The starting design was a 92-residue minibinder that lay against its target, a phage protein, by pairing strands with it.

Target sequence: MVYVGKRETVEEINFMGSAHFISFTKQAETSMVTAGDDGRKILPAGSIFPANDETAEGITINPVDVTDGPQPVGVIVEGYVIAERLPVEPSEEAKTSMKEIKYR

Starting binder sequence: HYRERLFRRVVERLKEIYERVADEELEDYPGWPLALHLDDEENSEIEVYAPKGNVWVVKIKQLVDMVERGEITLDDLEEVMRDFVRYAIENQ

This is the structural model for those sequences.
Amino acid sequence: MVYVGKRETVEEINFMGSAHFISFTKQAETSMVTAGDDGRKILPAGSIFPANDETAEGITINPVDVTDGPQPVGVIVEGYVIAERLPVEPSEEAKTSMKEIKYR
Amino acid sequence: HYRERLFRRVVERLKEIYERVADEELEDYPGWPLALHLDDEENSEIEVYAPKGNVWVVKIKQLVDMVERGEITLDDLEEVMRDFVRYAIENQ
């Protein structure tokens, strides 16, 4: 009865420590990302969004390329995360700000 | 607006049930998150992330449409979600 869709990702998510989470679409800005050696600005999956400080809102689900302008990105705001598997560990300020994310 | 209220009520219902559904239906499938992706009505989804890079989705707008038309009730949403998760597992 219900229509089920499917999409594919380029990477599997490996940093979730639980069988459930809640995410929101947020806008990744070019200014959030430092260009790599090839000039591309790629925000990796598992990044603390928008920054690893007291402004943190959540953790990104997917990589996004913002070289040519802002892009939508999925941001986990509630769930269990394996901090060791993140590209950068959350600061204490970020952990305090992301009240509904727990670490395993 | 009635439609916006209904959307919010559907989301509230899904938030009430999704942890239990995940715990019960995905008990044997570690690494298979059941997620609520919340955005505006057109872009909100129930998602199952499968290990092989597949993401199975149900658009929440579809569920709101079905509730609005009386095809299902808010109470039916738990079994709808369970059926979806089972479908994702069976078709991985």

The binder's first strand formed backbone hydrogen bonds along target Ala19 to Ser23, with its first helix resting on target Ala19 to Ile22. Its third strand paired with target Gly5 to Thr9. Between them, the second strand offered Glu45 and Glu47 to target Arg7 and set Tyr49 against target Ile13, Phe21 and Ile61. The remaining helices covered target Val2 to Val4.

All structures and binding effects described here were predicted by computation rather than measured experimentally. Each variant carried mutations in the binder and was compared with the baseline, the best design up to that point.

## Asp40→Pro and Val57→Tyr

Computed binding went up with Asp40→Pro and Val57→Tyr. Loop position 40 had no lasting target contact in either form. On the third strand, tyrosine kept valine's backbone hydrogen bond and packing with target Gly5 and also reached target Lys6 and Arg7. An aromatic ring lying along these long side chains was a plausible source of the gain, although neither mutation was tested alone. Both entered the baseline.

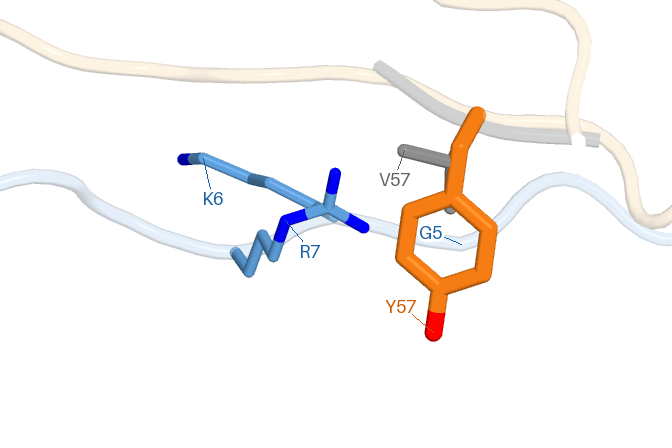
Val57→Tyr beside target Gly5, Lys6 and Arg7, with the old side chain in gray, the new one in orange and target residues in blue. These views use one predicted model apiece and draw its polar contacts as dashes; the description keeps to bonds found in a majority of the models.

## Leu36→Val and Asp83→Glu

Leu36→Val with Asp83→Glu left computed binding about the same, and neither was kept. Position 36, on the first strand, bonded to target Phe21 and Ser23 through its backbone, which valine could also do. Position 83, in the third helix, remained without steady target contact.

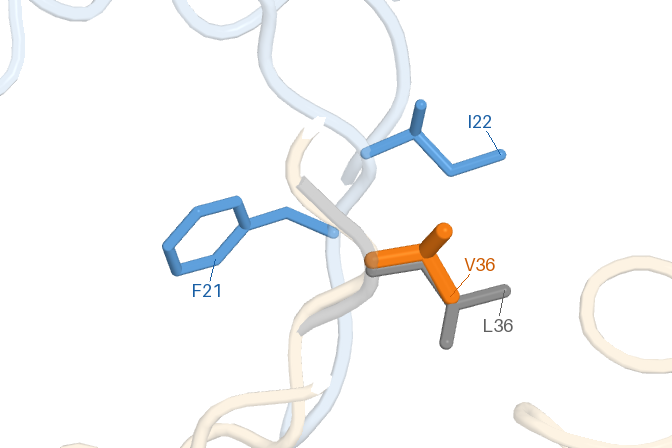
Leu36→Val with target Phe21 and Ile22.

## Glu19→Ser

Glu19→Ser made no appreciable difference to computed binding. Both residues packed against target His20 from the first helix. Serine removed a negative charge near target Glu78, but that repulsion had apparently cost little. The baseline stood.

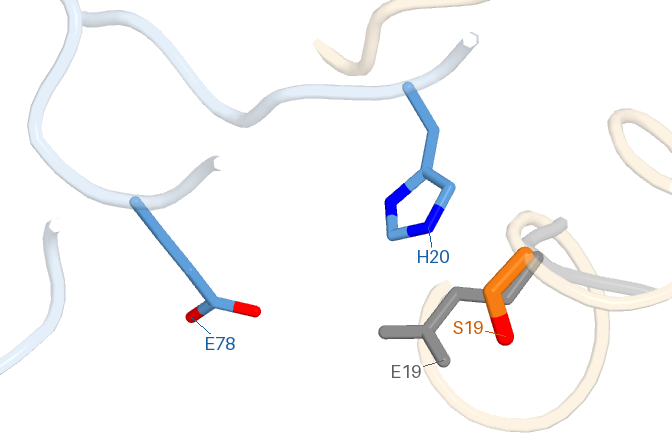
Glu19→Ser near target His20 and Glu78.

## Glu19→Ser and His37→Asn

Combining Glu19→Ser with His37→Asn was predicted to stabilize the complex greatly. On the first strand, asparagine preserved histidine's hydrogen bonds to target Ser23 and Thr25 while giving up its packing on target Phe24 and Thr25. Binder Tyr18 gained a hydrogen bond to target His20, and binder Asp39 lost hydrogen bonds to target Thr25.

Since Glu19→Ser alone had been neutral, the gain pointed to Asn37, at least alongside Ser19. A compact amide may have suited the target's hydroxyl-bearing residues better than a ring, though the contacts did not explain so large an effect. Both mutations were carried forward.

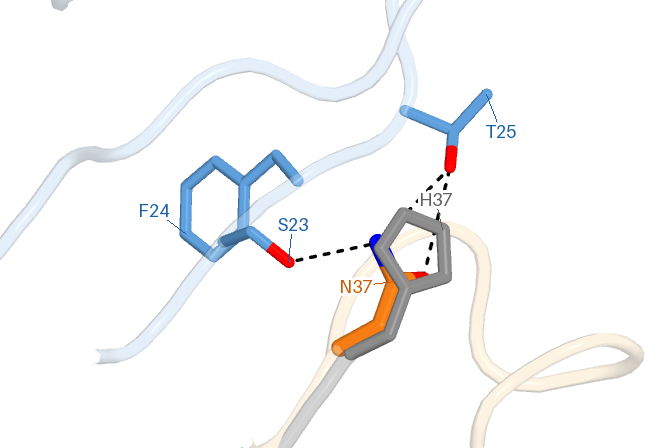
His37→Asn with target Ser23, Phe24 and Thr25.

## Leu34→Gln and Pro51→Tyr

With Leu34→Gln and Pro51→Tyr, computed binding went down, and the pair was dropped. Gln34 retained the first strand's backbone bonds to target Ala19 and Phe21, and Tyr51, in a loop, leaned on target Glu12, which proline had only grazed. Binder Tyr18 lost its hydrogen bond to target His20. These contacts offered no clear cause; losing a hydrophobic residue or a rigid proline may have unsettled the binder itself.

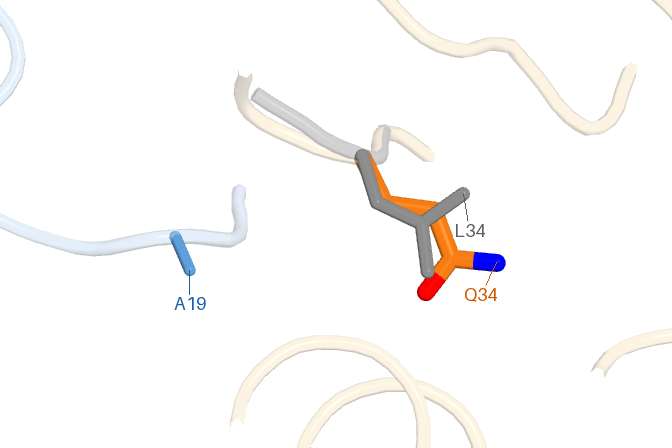
Leu34→Gln beside target Ala19.

## Asn37→Ser and Asn54→Asp

Asn37→Ser and Asn54→Asp together were predicted to destabilize the complex severely. Asp54, on the third strand, added a salt bridge to the existing packing with target Lys6. Serine, however, seemed too short to keep asparagine's hydrogen bonds to target Ser23 and Thr25. Binder Asp39 regained bonds to target Thr25, while binder Tyr18 came off target Phe21. The losses probably outweighed the new charge pair, and the baseline was retained.

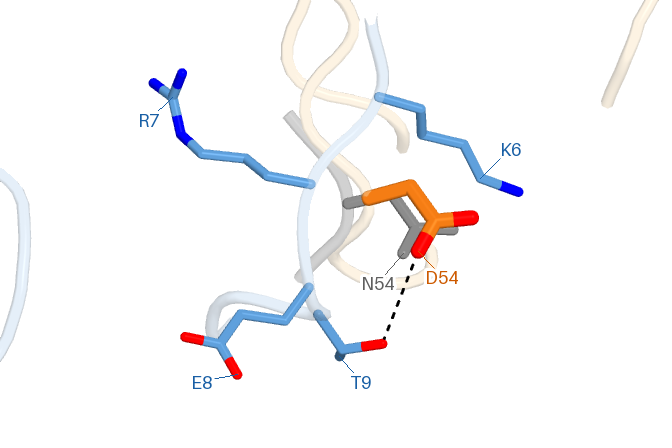
Asn54→Asp with target Lys6, Arg7, Glu8 and Thr9.

## Ala35→Leu and Tyr49→Gly

Computed binding went down steeply after Ala35→Leu and Tyr49→Gly, and both were discarded. The variant could not be placed reliably on the target, so its contacts were unknown. In the baseline, both positions touched target Phe21, with Tyr49 also covering target Ile13 and Ile61. Leucine may have crowded a space suited to alanine, while glycine could have exposed the hydrophobic patch and loosened the second strand.

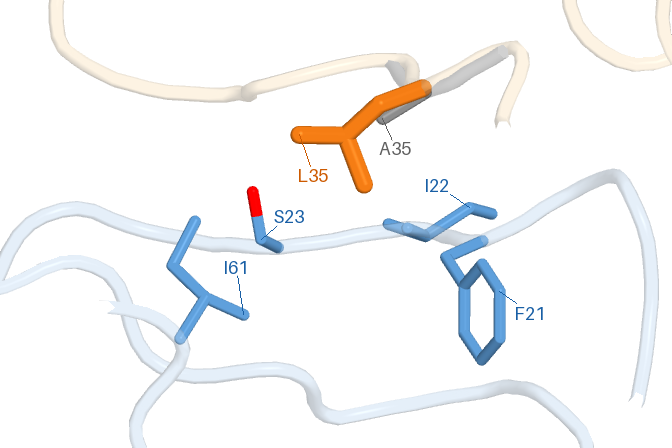
Ala35→Leu among target Phe21, Ile22, Ser23 and Ile61.

## Asp23→Ser and Gly31→Asp

The variant bearing Asp23→Ser and Gly31→Asp was predicted to destabilize the complex and was set aside. Position 23, in the first helix, lost a glancing contact with target His20, and loop position 31 had no steady partner before or after. Target His20 also lost its hydrogen bond from binder Tyr18 and its packing with binder Ala22, suggesting an indirect effect on how the helix sat.

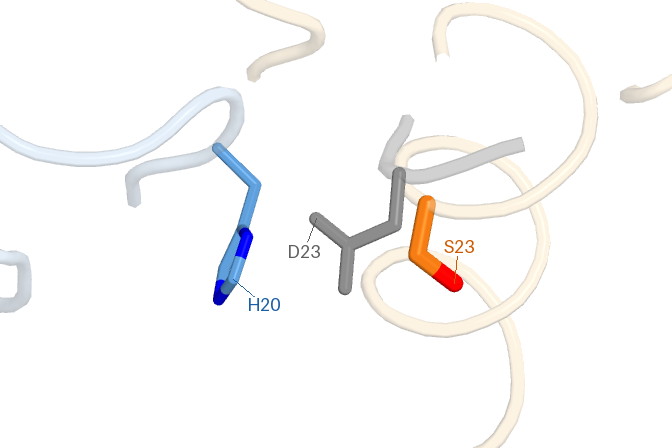
Asp23→Ser near target His20.

## Glu45→Tyr

Glu45→Tyr alone sent computed binding down. The second-strand glutamate had formed a salt bridge with target Arg7, whereas the uncharged tyrosine found no lasting partner. Binder Tyr57 also left that arginine, and binder Tyr18 lost its bond to target His20. Renewed hydrogen bonds from binder Asp39 to target Thr25 did not make up the difference. The charge pair appeared to matter, and Glu45 stayed.

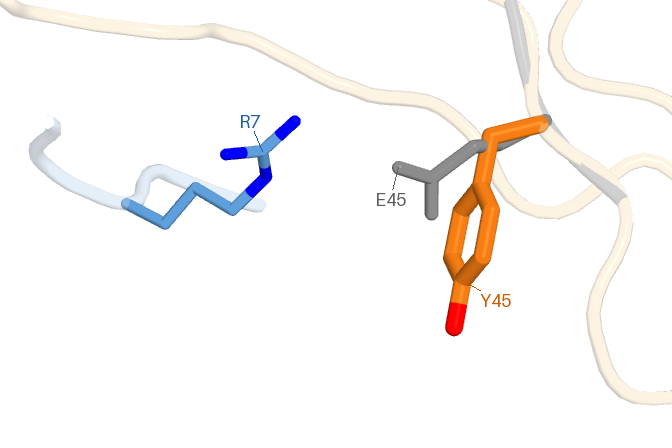
Glu45→Tyr beside target Arg7.

## Tyr49→Leu and Gln62→Phe

Computed binding held roughly level with Tyr49→Leu and Gln62→Phe, so the baseline did not change. Leu49 still packed against target Phe21 but no longer reached target Ile13 or Ile61. In the second helix, Phe62 only brushed target Tyr3, where glutamine had bonded to its backbone and packed against it and target Val2. The lost contacts seemed dispensable, at least in this combination.

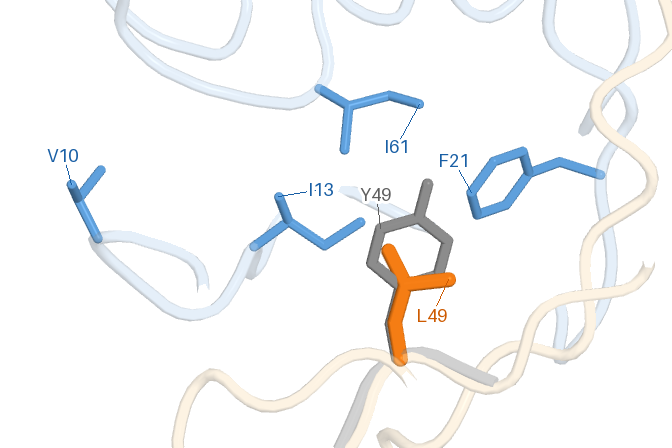
Tyr49→Leu with target Val10, Ile13, Phe21 and Ile61.

## Glu45→Tyr and Glu47→Asp

Pairing Glu45→Tyr with Glu47→Asp was predicted to destabilize the complex strongly, and neither was adopted. Tyr45 again forfeited the salt bridge to target Arg7, while its strand neighbour Asp47 maintained its own. Binder Trp56 gained packing on target Val4, and binder Tyr18 lost its bond to target His20. The drop exceeded that of Glu45→Tyr alone, suggesting that the shorter acid held the arginine less well.

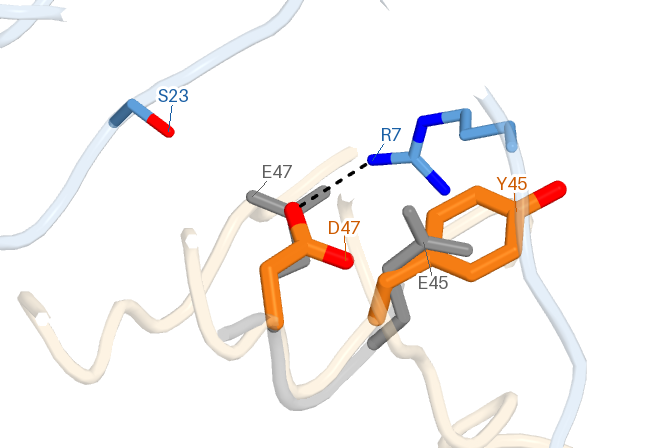
Glu47→Asp and Glu45→Tyr with target Arg7 and Ser23.

## Asp39→Thr and Glu45→Lys

Asp39→Thr with Glu45→Lys drove computed binding far down, leaving the baseline in place. No dependable bound arrangement emerged. Previously, loop residue Asp39 had packed on target Phe24 and shared a backbone bond with target Thr25. Lysine at position 45 would have turned attraction to target Arg7 into repulsion, a likely cause that could not be separated from the loop mutation.

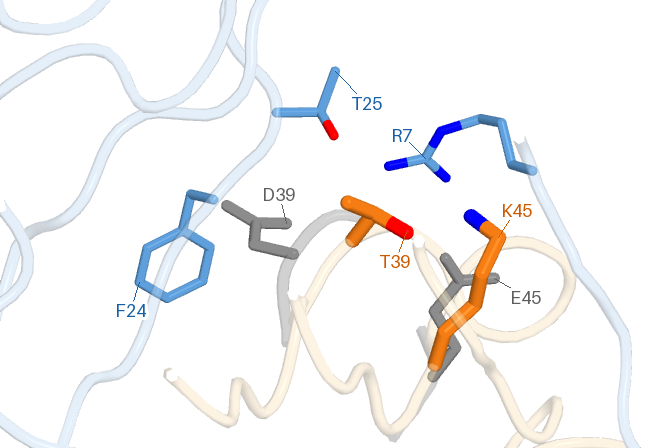
Asp39→Thr and Glu45→Lys with target Arg7, Phe24 and Thr25.

## Asn37→Asp and Glu47→Lys

A large destabilization was predicted for Asn37→Asp with Glu47→Lys. Aspartate, lacking asparagine's hydrogen-bond donor, kept the bond to target Ser23 but lost that to target Thr25. Lys47 put a positive charge beside target Arg7 in place of a salt bridge, and binder Val55 stopped packing on the arginine. Either mutation could have contributed, and neither was retained.

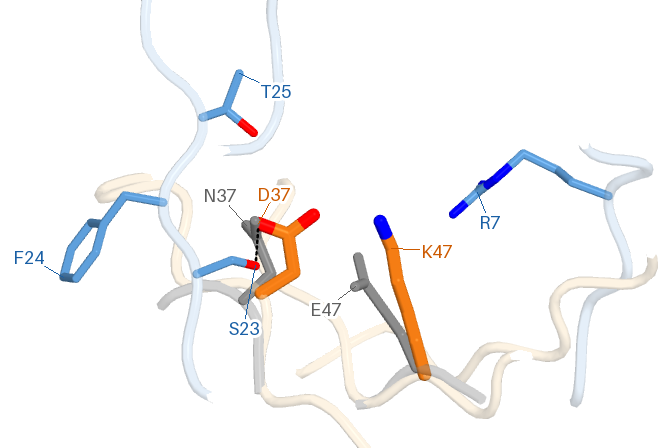
Asn37→Asp and Glu47→Lys with target Arg7, Ser23, Phe24 and Thr25.

## Leu34→Pro and Glu45→Asp

When Leu34→Pro accompanied Glu45→Asp, computed binding went down sharply, and the variant was dropped. Its position on the target was too uncertain to read contacts from. Proline has no backbone amide hydrogen and probably disrupted the pairing that Leu34 had made with target Ala19 and Phe21. The shorter Asp45 may also have struggled to reach target Arg7.

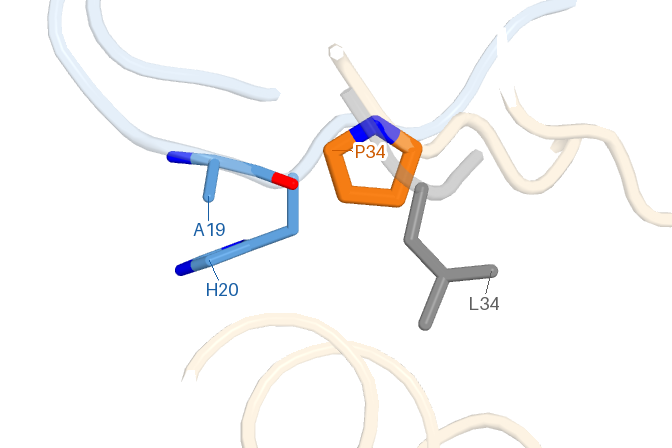
Leu34→Pro near target Ala19 and His20, with the variant superimposed on the earlier design's pose.

## Pro33→Leu

Pro33→Leu was predicted to stabilize the complex. In the baseline, this first-strand proline packed only against target Phe21; leucine extended the contact to target Ile13, Met16 and Ala19. Fuller coverage of this hydrophobic patch was the likely benefit. Binder Val55 and Trp56 also gained packing on target Thr9 and Val4, respectively. The hydrogen bond from binder Tyr18 to target His20 disappeared, suggesting it was not essential. Leu33 joined the baseline.

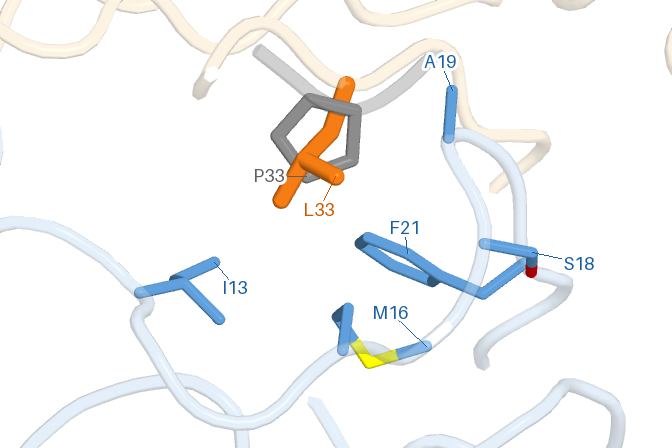
Pro33→Leu among target Ile13, Met16, Ser18, Ala19 and Phe21.

## Leu33→Met and Asp39→Gln

Computed binding went down with Leu33→Met and Asp39→Gln, so neither was carried forward. Methionine touched the same hydrophobic residues as leucine, Gln39 added a hydrogen bond to the loop's packing on target Thr25, and the backbone of binder Gly53 gained a bond to target Thr9. The contacts did not account for the decline, although ordering more flexible side chains may have carried a cost.

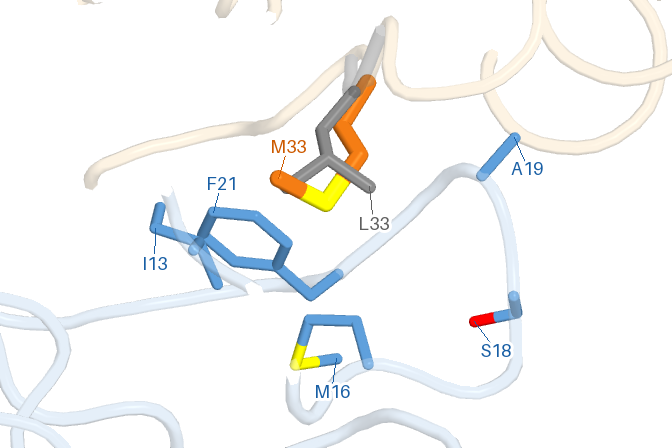
Leu33→Met with target Ile13, Met16, Ser18, Ala19 and Phe21.

## Leu33→Met and Asn37→Leu

Leu33→Met together with Asn37→Leu was predicted to destabilize the complex greatly, and the baseline was kept. The binder had no trustworthy placement on the target. Leucine's side chain could not have supplied asparagine's hydrogen bonds to target Ser23 and Thr25. Because Met33 had preserved the hydrophobic contacts in the preceding variant, position 37 was the likelier cause, though it was not isolated.

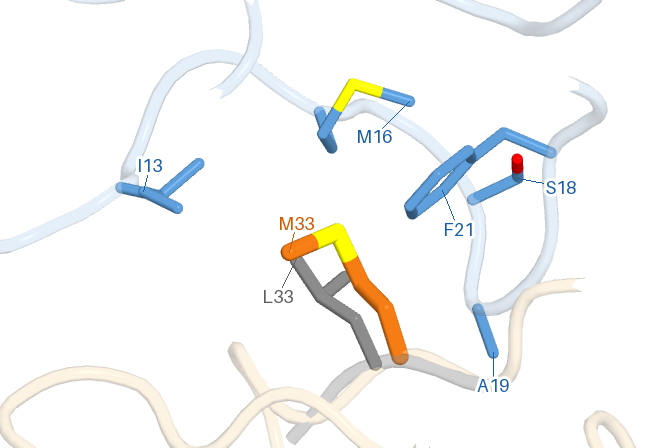
Leu33→Met beside target Ile13, Met16, Ser18, Ala19 and Phe21.

## The resulting design and the target's preferences

The best design overall carried Glu19→Ser, Pro33→Leu, His37→Asn, Asp40→Pro and Val57→Tyr. Its computed binding was far above that of the starting design, and its interface was predicted with confidence.

Final binder sequence: HYRERLFRRVVERLKEIYSRVADEELEDYPGWLLALNLDPEENSEIEVYAPKGNVWYVKIKQLVDMVERGEITLDDLEEVMRDFVRYAIENQ

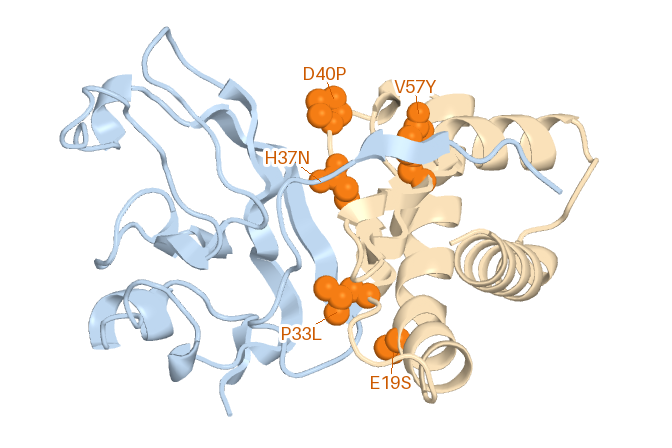
The whole final complex, with the target in pale blue, the binder in pale orange and side chains that differ from the start as orange spheres.

The predictions favored a binder that kept its backbone paired with both target segments: positions 34, 36 and 38 along target Ala19 to Ser23, and positions 53, 55 and 57 along target Gly5 to Thr9. On that frame, the best-supported choices were asparagine at 37 for hydrogen bonding to target Ser23 and Thr25, leucine at 33 for the hydrophobic patch around target Phe21, and glutamate at 45 for target Arg7. Evidence from paired mutations also favored glutamate at 47 and tyrosine at 57 beside that arginine, and a small residue at 35 with tyrosine or leucine at 49 over target Phe21.

The predictions argued against lysine facing target Arg7, shortened or missing acids at 45 and 47, proline at 34, added bulk at 35 combined with glycine at 49, and side chains at 37 unable to bond to both target Ser23 and Thr25. Most of these warnings came from paired mutations. Extra contacts at positions 39, 51 and 54 did not rescue the variants that made them, so the predicted priority was to preserve the strand pairing and its polar partners while covering more of the hydrophobic patch.